# Mutating a minibinder against ribosomal protein L7Ae

The target is ribosomal protein L7Ae from Eubacterium: MNSNISFLGIITKAGKVVSGDESVLDTIRSGKAKLVLVASDASDNTIKKYTDKCSYYKVDIKVVSTKEELGMLTGTSIRAVVAIVDENMANTLKSKIEKV

The starting design is a 79-residue minibinder: SSAEYAGLSVEELFRLLKRAERSGDRREAYRVATEIMRRLGVSEGEARYYERLLRTDPRQVKAELLLRYYYLERARAAQ

Computed backbone of the complex, before any changes:
Amino acid sequence: MNSNISFLGIITKAGKVVSGDESVLDTIRSGKAKLVLVASDASDNTIKKYTDKCSYYKVDIKVVSTKEELGMLTGTSIRAVVAIVDENMANTLKSKIEKV
Amino acid sequence: SSAEYAGLSVEELFRLLKRAERSGDRREAYRVATEIMRRLGVSEGEARYYERLLRTDPRQVKAELLLRYYYLERARAAQ
Repeated sequence: MNSNISFLGIITKAGKVVSGDESVLDTIRSGKAKLVLVASDASDNTIKKYTDKCSYYKVDIKVVSTKEELGMLTGTSIRAVVAIVDENMANTLKSKIEKV
Repeated sequence: SSAEYAGLSVEELFRLLKRAERSGDRREAYRVATEIMRRLGVSEGEARYYERLLRTDPRQVKAELLLRYYYLERARAAQ
């Protein structure tokens, strides 16, 4: 597994990842979400839903990877969306995702 | 800009991009993505990034542009 989001596996081991649609939405609404990741192969409706929520609650959101890889890195099955609840780890992951 | 796309909404352009990606029509994907980038005000530097990425990962490009589009729509609605 060689990807710019491999650090997500470390965040998962630290217990700082939330997955599952309702849990992620609750985390966004409560202000606990520091970064939301949405898979590049998520449906257009899923991308819209989480972009709208993150924009409203002022949470950073990034398109990354695939549903399969997000599931693997978070120790779950296929996942379209996950949230990171640790600010420092979220910032570190963002720097690894950023290109150019 | 291309007159070919002038009457199409951004949503229609995203549908065309998805179709071009499914069919492997790389030239059409490039043309449609370029028009979407123009409509979204993507900077020259970011446009070069997307152009490079279109060669290897057009799904990522579509998803990133779609995310950008929805974010901009929300920002406008909040004004």

The binder lays its fifth helix across a target site made of loop, strand and helix. At one end, binder Arg59 meets the target's Ser40 and Asp41, and binder Lys62 forms a salt bridge with target Asp44. In the middle, the binder's Gln60, Ala63, Glu64 and Leu67 gather around target Val63. The binder's Leu66, Tyr70, Tyr71 and Arg74 follow the target helix from Asp44 to Ser55.

All structures and outcomes here are computed predictions, and none comes from an experiment. Each trial mutates the working design, meaning the best so far, and is compared with it.

1. What do Y49I and L67F do together? Predicted binding is greatly reduced, and the variant cannot be placed reliably on the target. Binder Tyr49 has no stable contact to lose, whereas Leu67 rests against the target's Ile61 and Val63. A rigid phenylalanine ring may fit there poorly, though the change at 49 could also disturb the binder.

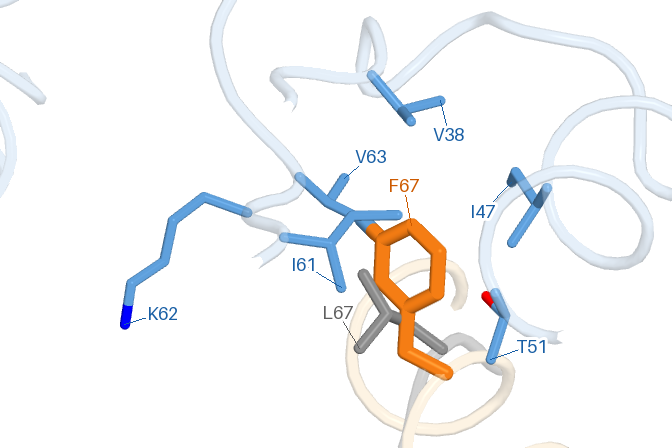
L67F near target Ile47, Thr51, Ile61 and Val63, with the old side chain gray, the new one orange and target residues blue. Dashes in these pictures mark polar contacts in a single prediction; only those that persist from model to model count as bonds in the text.

2. How does the pair A63R and Y70H fare? It ranks far worse, with no dependable binding arrangement. Binder Ala63 sits against target Ser40 and Val63, where arginine probably lacks room. Histidine also offers less surface than binder Tyr70 spreads over the target's Ile47, Lys48 and Thr51, so either mutation could be responsible.

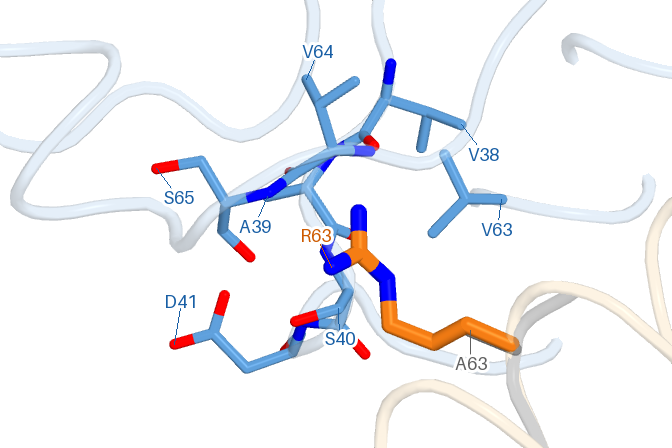
A63R, laid onto the earlier design's pose, near target Ser40, Asp41 and Val63.

3. What happens with Q60M and E64Q? Predicted binding is improved, and both mutations enter the working design. Binder Gln60 touches target Val63 and hydrogen-bonds to its backbone; methionine gives up that bond but reaches across the target's Ser40, Val63 and Val64. Binder position 64 loses its charge and stays against target Val63. Both changes plausibly suit a greasy patch, but their effects cannot be separated.

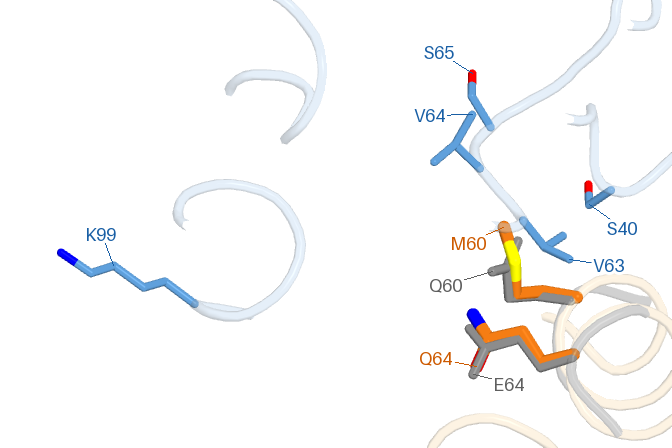
Q60M and E64Q beside target Ser40, Val63, Val64 and Ser65.

4. What if R59Q accompanies M60Q, a return to glutamine? The variant ranks far worse. Binder position 59 keeps target Asp41 but loses Ser40. Binder Gln60 hydrogen-bonds to that serine while abandoning the two target valines that methionine covers. Binder Gln64 also leaves target Val63, although binder Leu67 gains target Thr51. Thinner coverage of the valines is a likely contributor.

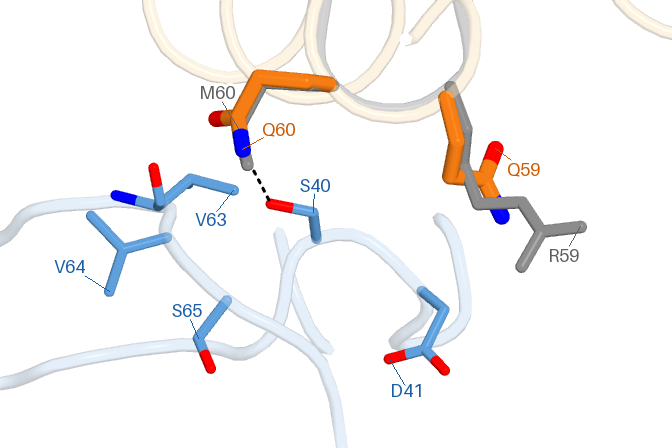
M60Q and R59Q with target Ser40, Asp41, Val63 and Val64.

5. How do M60F and Q64V affect the design? The pair is predicted to be very harmful, leaving no trustworthy model of the complex. Binder Met60 and Gln64 both touch target Val63, and both are flexible. A ring and a branched side chain may adapt less well, suggesting that hydrophobicity alone is not enough here.

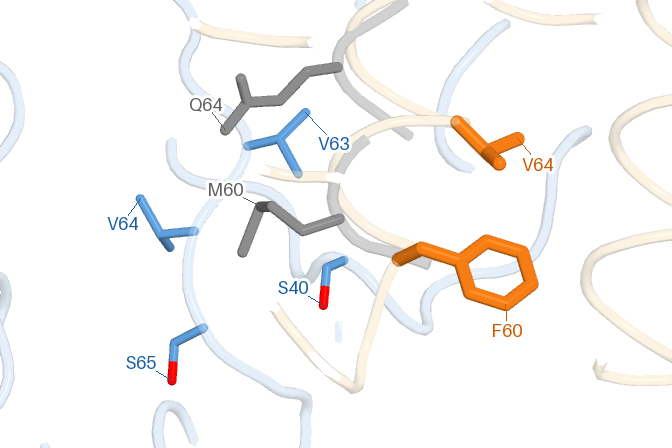
M60F and Q64V, laid onto the earlier design's pose, near target Ser40, Val63 and Val64.

6. What comes of R59I with K62E? Predicted binding is sharply reduced. Binder Ile59 only grazes target Ser40 and Asp41, and binder Glu62 puts a negative charge beside target Asp44, where lysine makes a salt bridge. Repulsion is a natural explanation, though it is not tested alone. A new hydrogen bond from binder Gln64 to the backbone of target Val63 does not compensate.

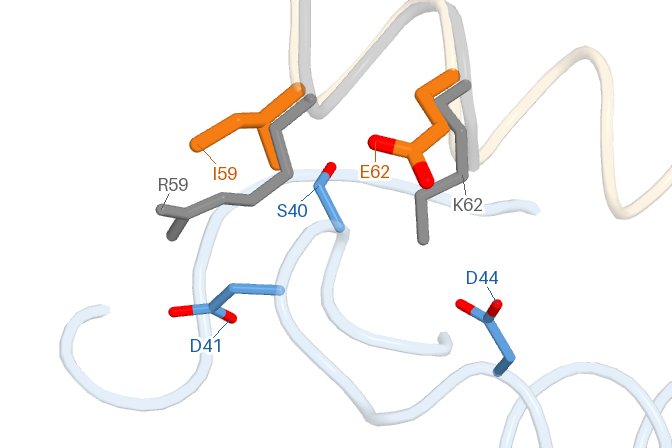
R59I and K62E facing target Ser40, Asp41 and Asp44.

7. Where do R59L and M60N leave the design? It ranks far worse, and its position on the target becomes uncertain. Leucine removes the binder's positive charge near target Asp41. Asparagine is shorter and more polar than methionine, so it probably covers target Val63 and Val64 poorly, as glutamine does in trial 4.

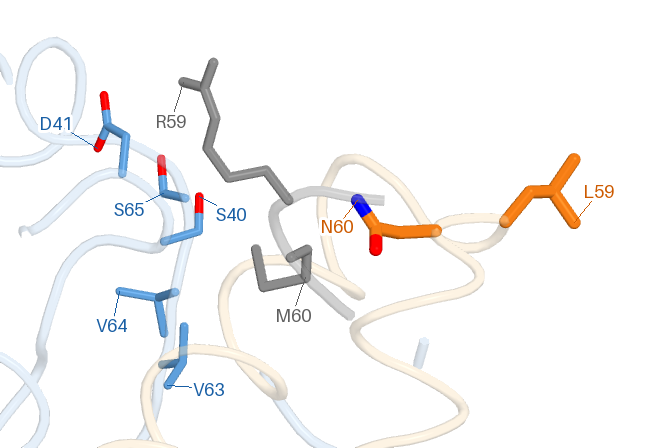
M60N and R59L, laid onto the earlier design's pose, near target Ser40, Asp41, Val63 and Val64.

8. What does K62R do alone? It is predicted to be helpful and joins the working design. Binder Arg62 makes a salt bridge to target Asp44, just as lysine does. Arginine's longer reach and broad, flat charged group may meet the carboxylate with better geometry.

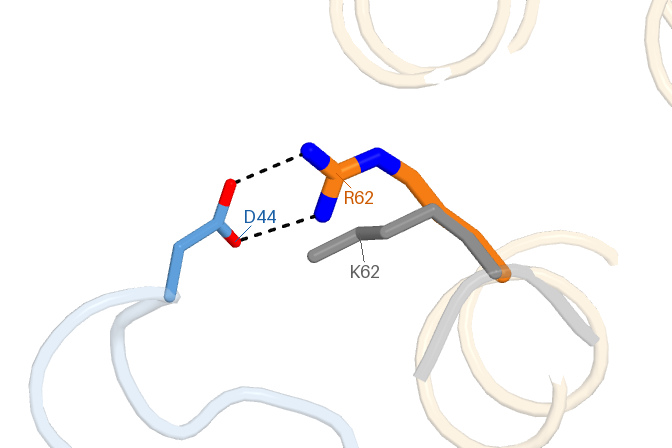
K62R opposite target Asp44.

9. Does Y71N make a difference? Predicted binding is essentially unchanged, and the mutation is not kept. Binder Tyr71 lies against the target's Thr51, Ser55 and Ile61, while asparagine only brushes the first two. Elsewhere, binder Leu66 gains target Ile47 and binder Tyr49 loses target Val100. The ring at 71 appears dispensable despite its contacts.

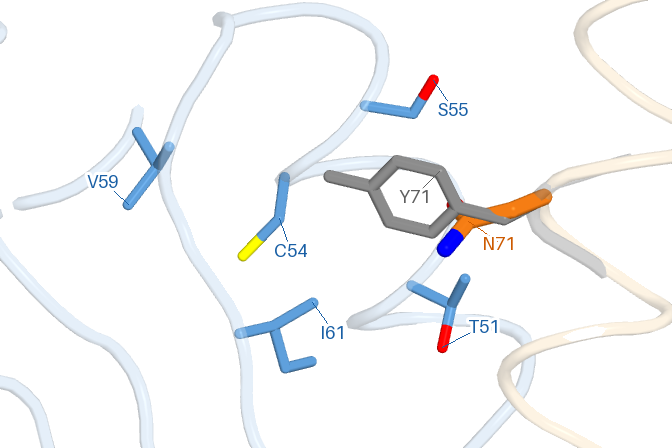
Y71N near target Thr51, Ser55 and Ile61.

10. What about R59M with E73Q? The pair is predicted to be harmless but brings no gain, so the working design stays. Binder Met59 keeps arginine's contacts with target Ser40 and Asp41, and binder position 73 loses only a faint touch on target Lys48. A long, flexible side chain may matter more than charge at 59.

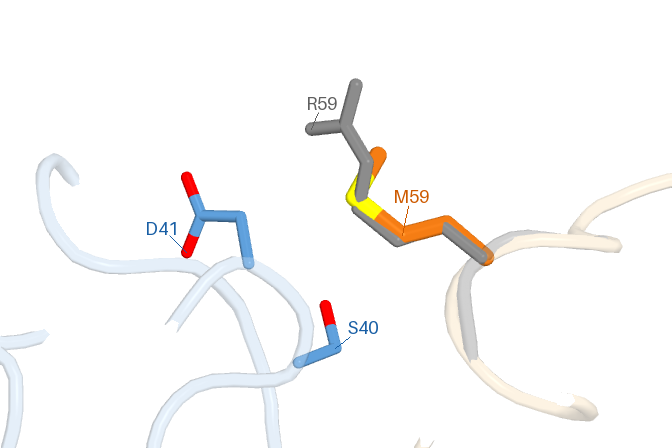
R59M beside target Ser40 and Asp41.

11. How does A63R fare when paired with R74V? The variant ranks far worse and finds no convincing placement. Crowding against target Ser40 and Val63 is again a suspect, since both variants with arginine in place of binder Ala63 behave alike. However, valine is probably also too short to replace binder Arg74 against target Asp52 and Ser55.

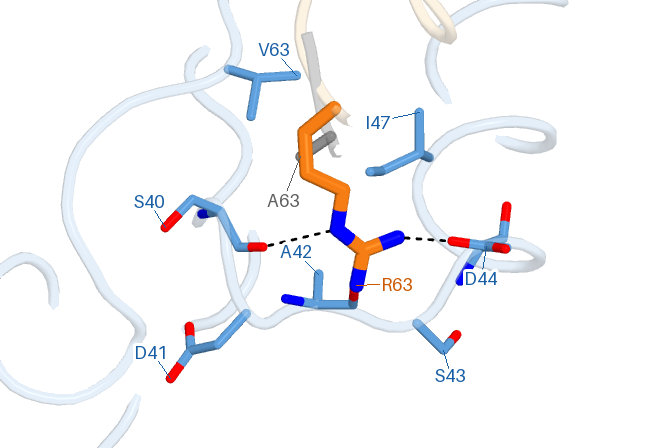
A63R among target Ser40, Asp44, Ile47 and Val63.

12. What follows from E21R and Y71Q? The variant ranks better and becomes the working design. Binder position 21, on the second helix, has no lasting target contact before or after. Binder Gln71 only skims the target's Thr51, Ser55 and Ile61, which tyrosine touches more fully, and binder Tyr49 loses target Val100. These contacts do not explain the gain, and neither mutation can claim it alone.

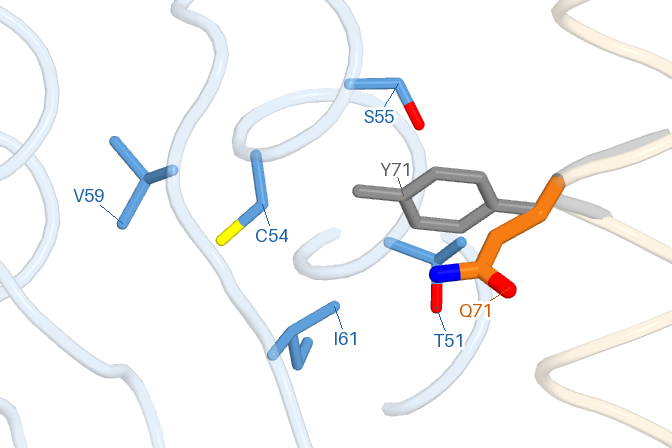
Y71Q near target Thr51, Ser55 and Ile61.

13. Does A6R shift the ranking? The design ranks about the same, so the mutation is dropped. Position 6 lies on the binder's first helix, where neither alanine nor arginine makes a steady contact with the target.

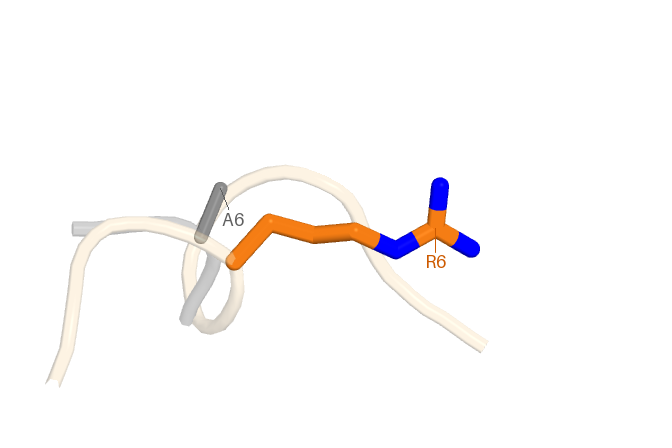
A6R, with no target residue close enough to draw.

14. What is the effect of L53K and R55K? Predicted binding is about the same, and neither is retained. Both sit on the binder's fourth helix and hold no persistent target contact in either form, so the added charge seems to find no partner.

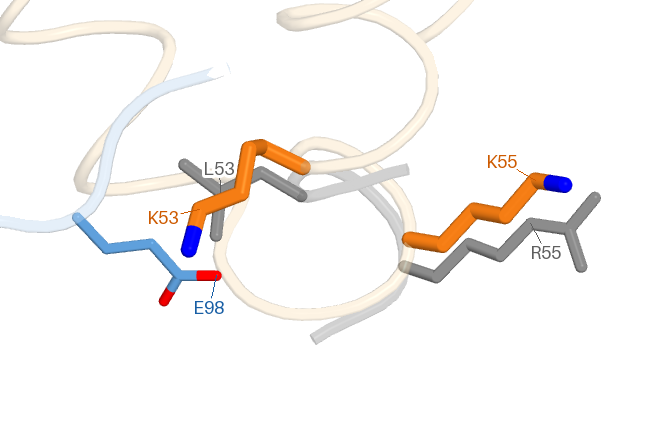
L53K and R55K with target Glu98.

15. How do E11L and R26A compare with the working design? They rank roughly level with it and are left behind. These positions, on the binder's second and third helices, stay off the interface. Target Ile47 exchanges contact with binder Tyr70 for binder Leu66, with no evident consequence.

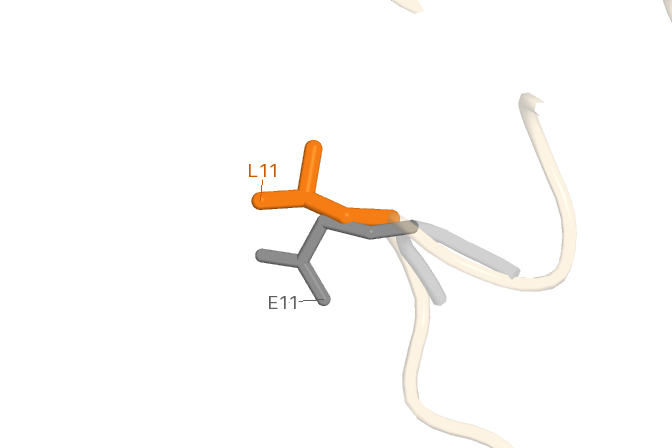
E11L, with no target residue near enough to show.

16. What does A63V do by itself? Predicted binding is reduced, so alanine stays. The binder's new valine keeps target Ser40 and adds target Ile47 and Val63. Meanwhile, binder Arg59 loses the salt bridge it makes to target Asp41 in the working design, and binder Gln64 loses target Val63. The extra bulk may nudge its neighbours off their partners, outweighing the local gain.

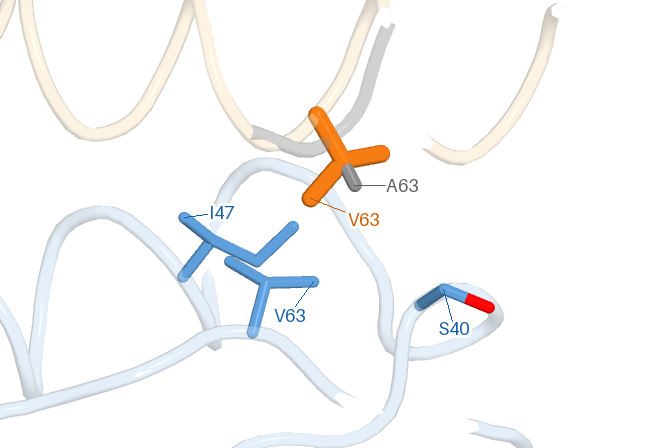
A63V among target Ser40, Ile47 and Val63.

17. Does the charge reversal E51K matter? It is predicted to be harmless, with no benefit to carry forward. Neither glutamate nor lysine at this spot on the binder's fourth helix engages the target consistently.

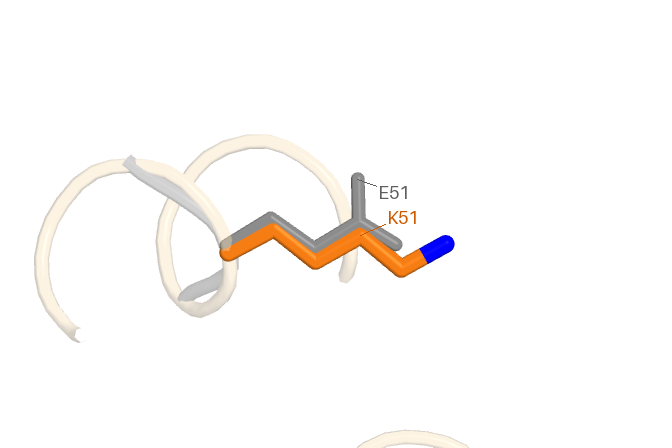
E51K, with no target residue within drawing range.

18. And E51K combined with L54V? Predicted binding is practically unchanged, and the working design stands. Neither binder position has a stable target contact before or after. The salt bridge from binder Arg59 to target Asp41 disappears, which suggests that its loss alone does not account for trial 16.

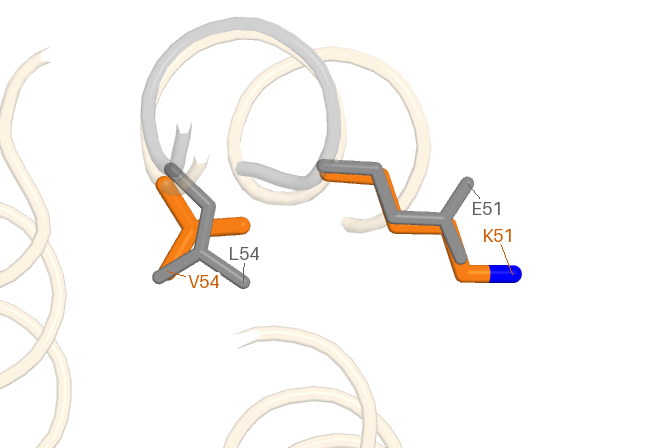
E51K and L54V, with no target residue close enough to draw.

19. What happens when E11L joins L54V? The pair ranks about the same and is not adopted. Old and new side chains alike lack steady target contacts. Elsewhere, binder Tyr49 gains target Val100, target Ile47 passes from binder Tyr70 to Leu66, and binder Arg59 loses its salt bridge. These shifts appear minor or offsetting.

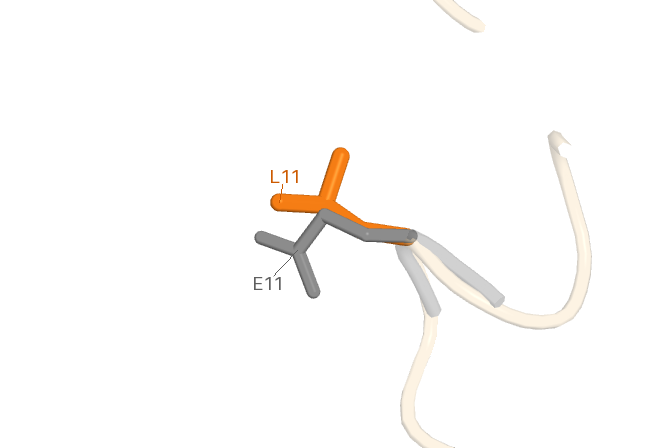
E11L, with no target residue near enough to appear.

The best design overall comes from trial 12. It carries E21R, Q60M, K62R, E64Q and Y71Q, ranks far better than the start, and has a confidently predicted interface.

Its sequence is: SSAEYAGLSVEELFRLLKRARRSGDRREAYRVATEIMRRLGVSEGEARYYERLLRTDPRMVRAQLLLRYYQLERARAAQ

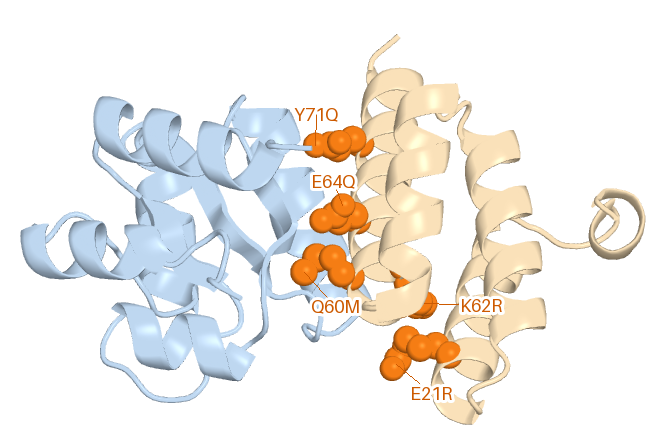
The whole final complex, with the target pale blue, the binder pale orange and the side chains that differ from the start as orange spheres.

The predictions favor a binder helix that offers positive charge to the target's acidic end and well-fitted nonpolar side chains to its strand. The clearest preference is for arginine at binder position 62, opposite target Asp44. Binder position 59 accepts long, flexible arginine or methionine against target Ser40 and Asp41. Over target Val63 and Val64, the favored binder residue is Met60, accompanied by Gln64, and binder position 63 does best as a small alanine.

Farther along, binder Leu67 lies on target residues 61 to 63, while binder Leu66, Tyr70 and Arg74 line the target helix. These are reasonable to keep, although none is mutated alone. Binder position 71 needs no aromatic ring, and most mutations away from the interface leave predicted binding unchanged.

The predictions argue against extra bulk at binder position 63. On the weaker evidence of paired mutations, they also disfavor a negative charge at 62, a polar or aromatic side chain at 60, and phenylalanine at 67.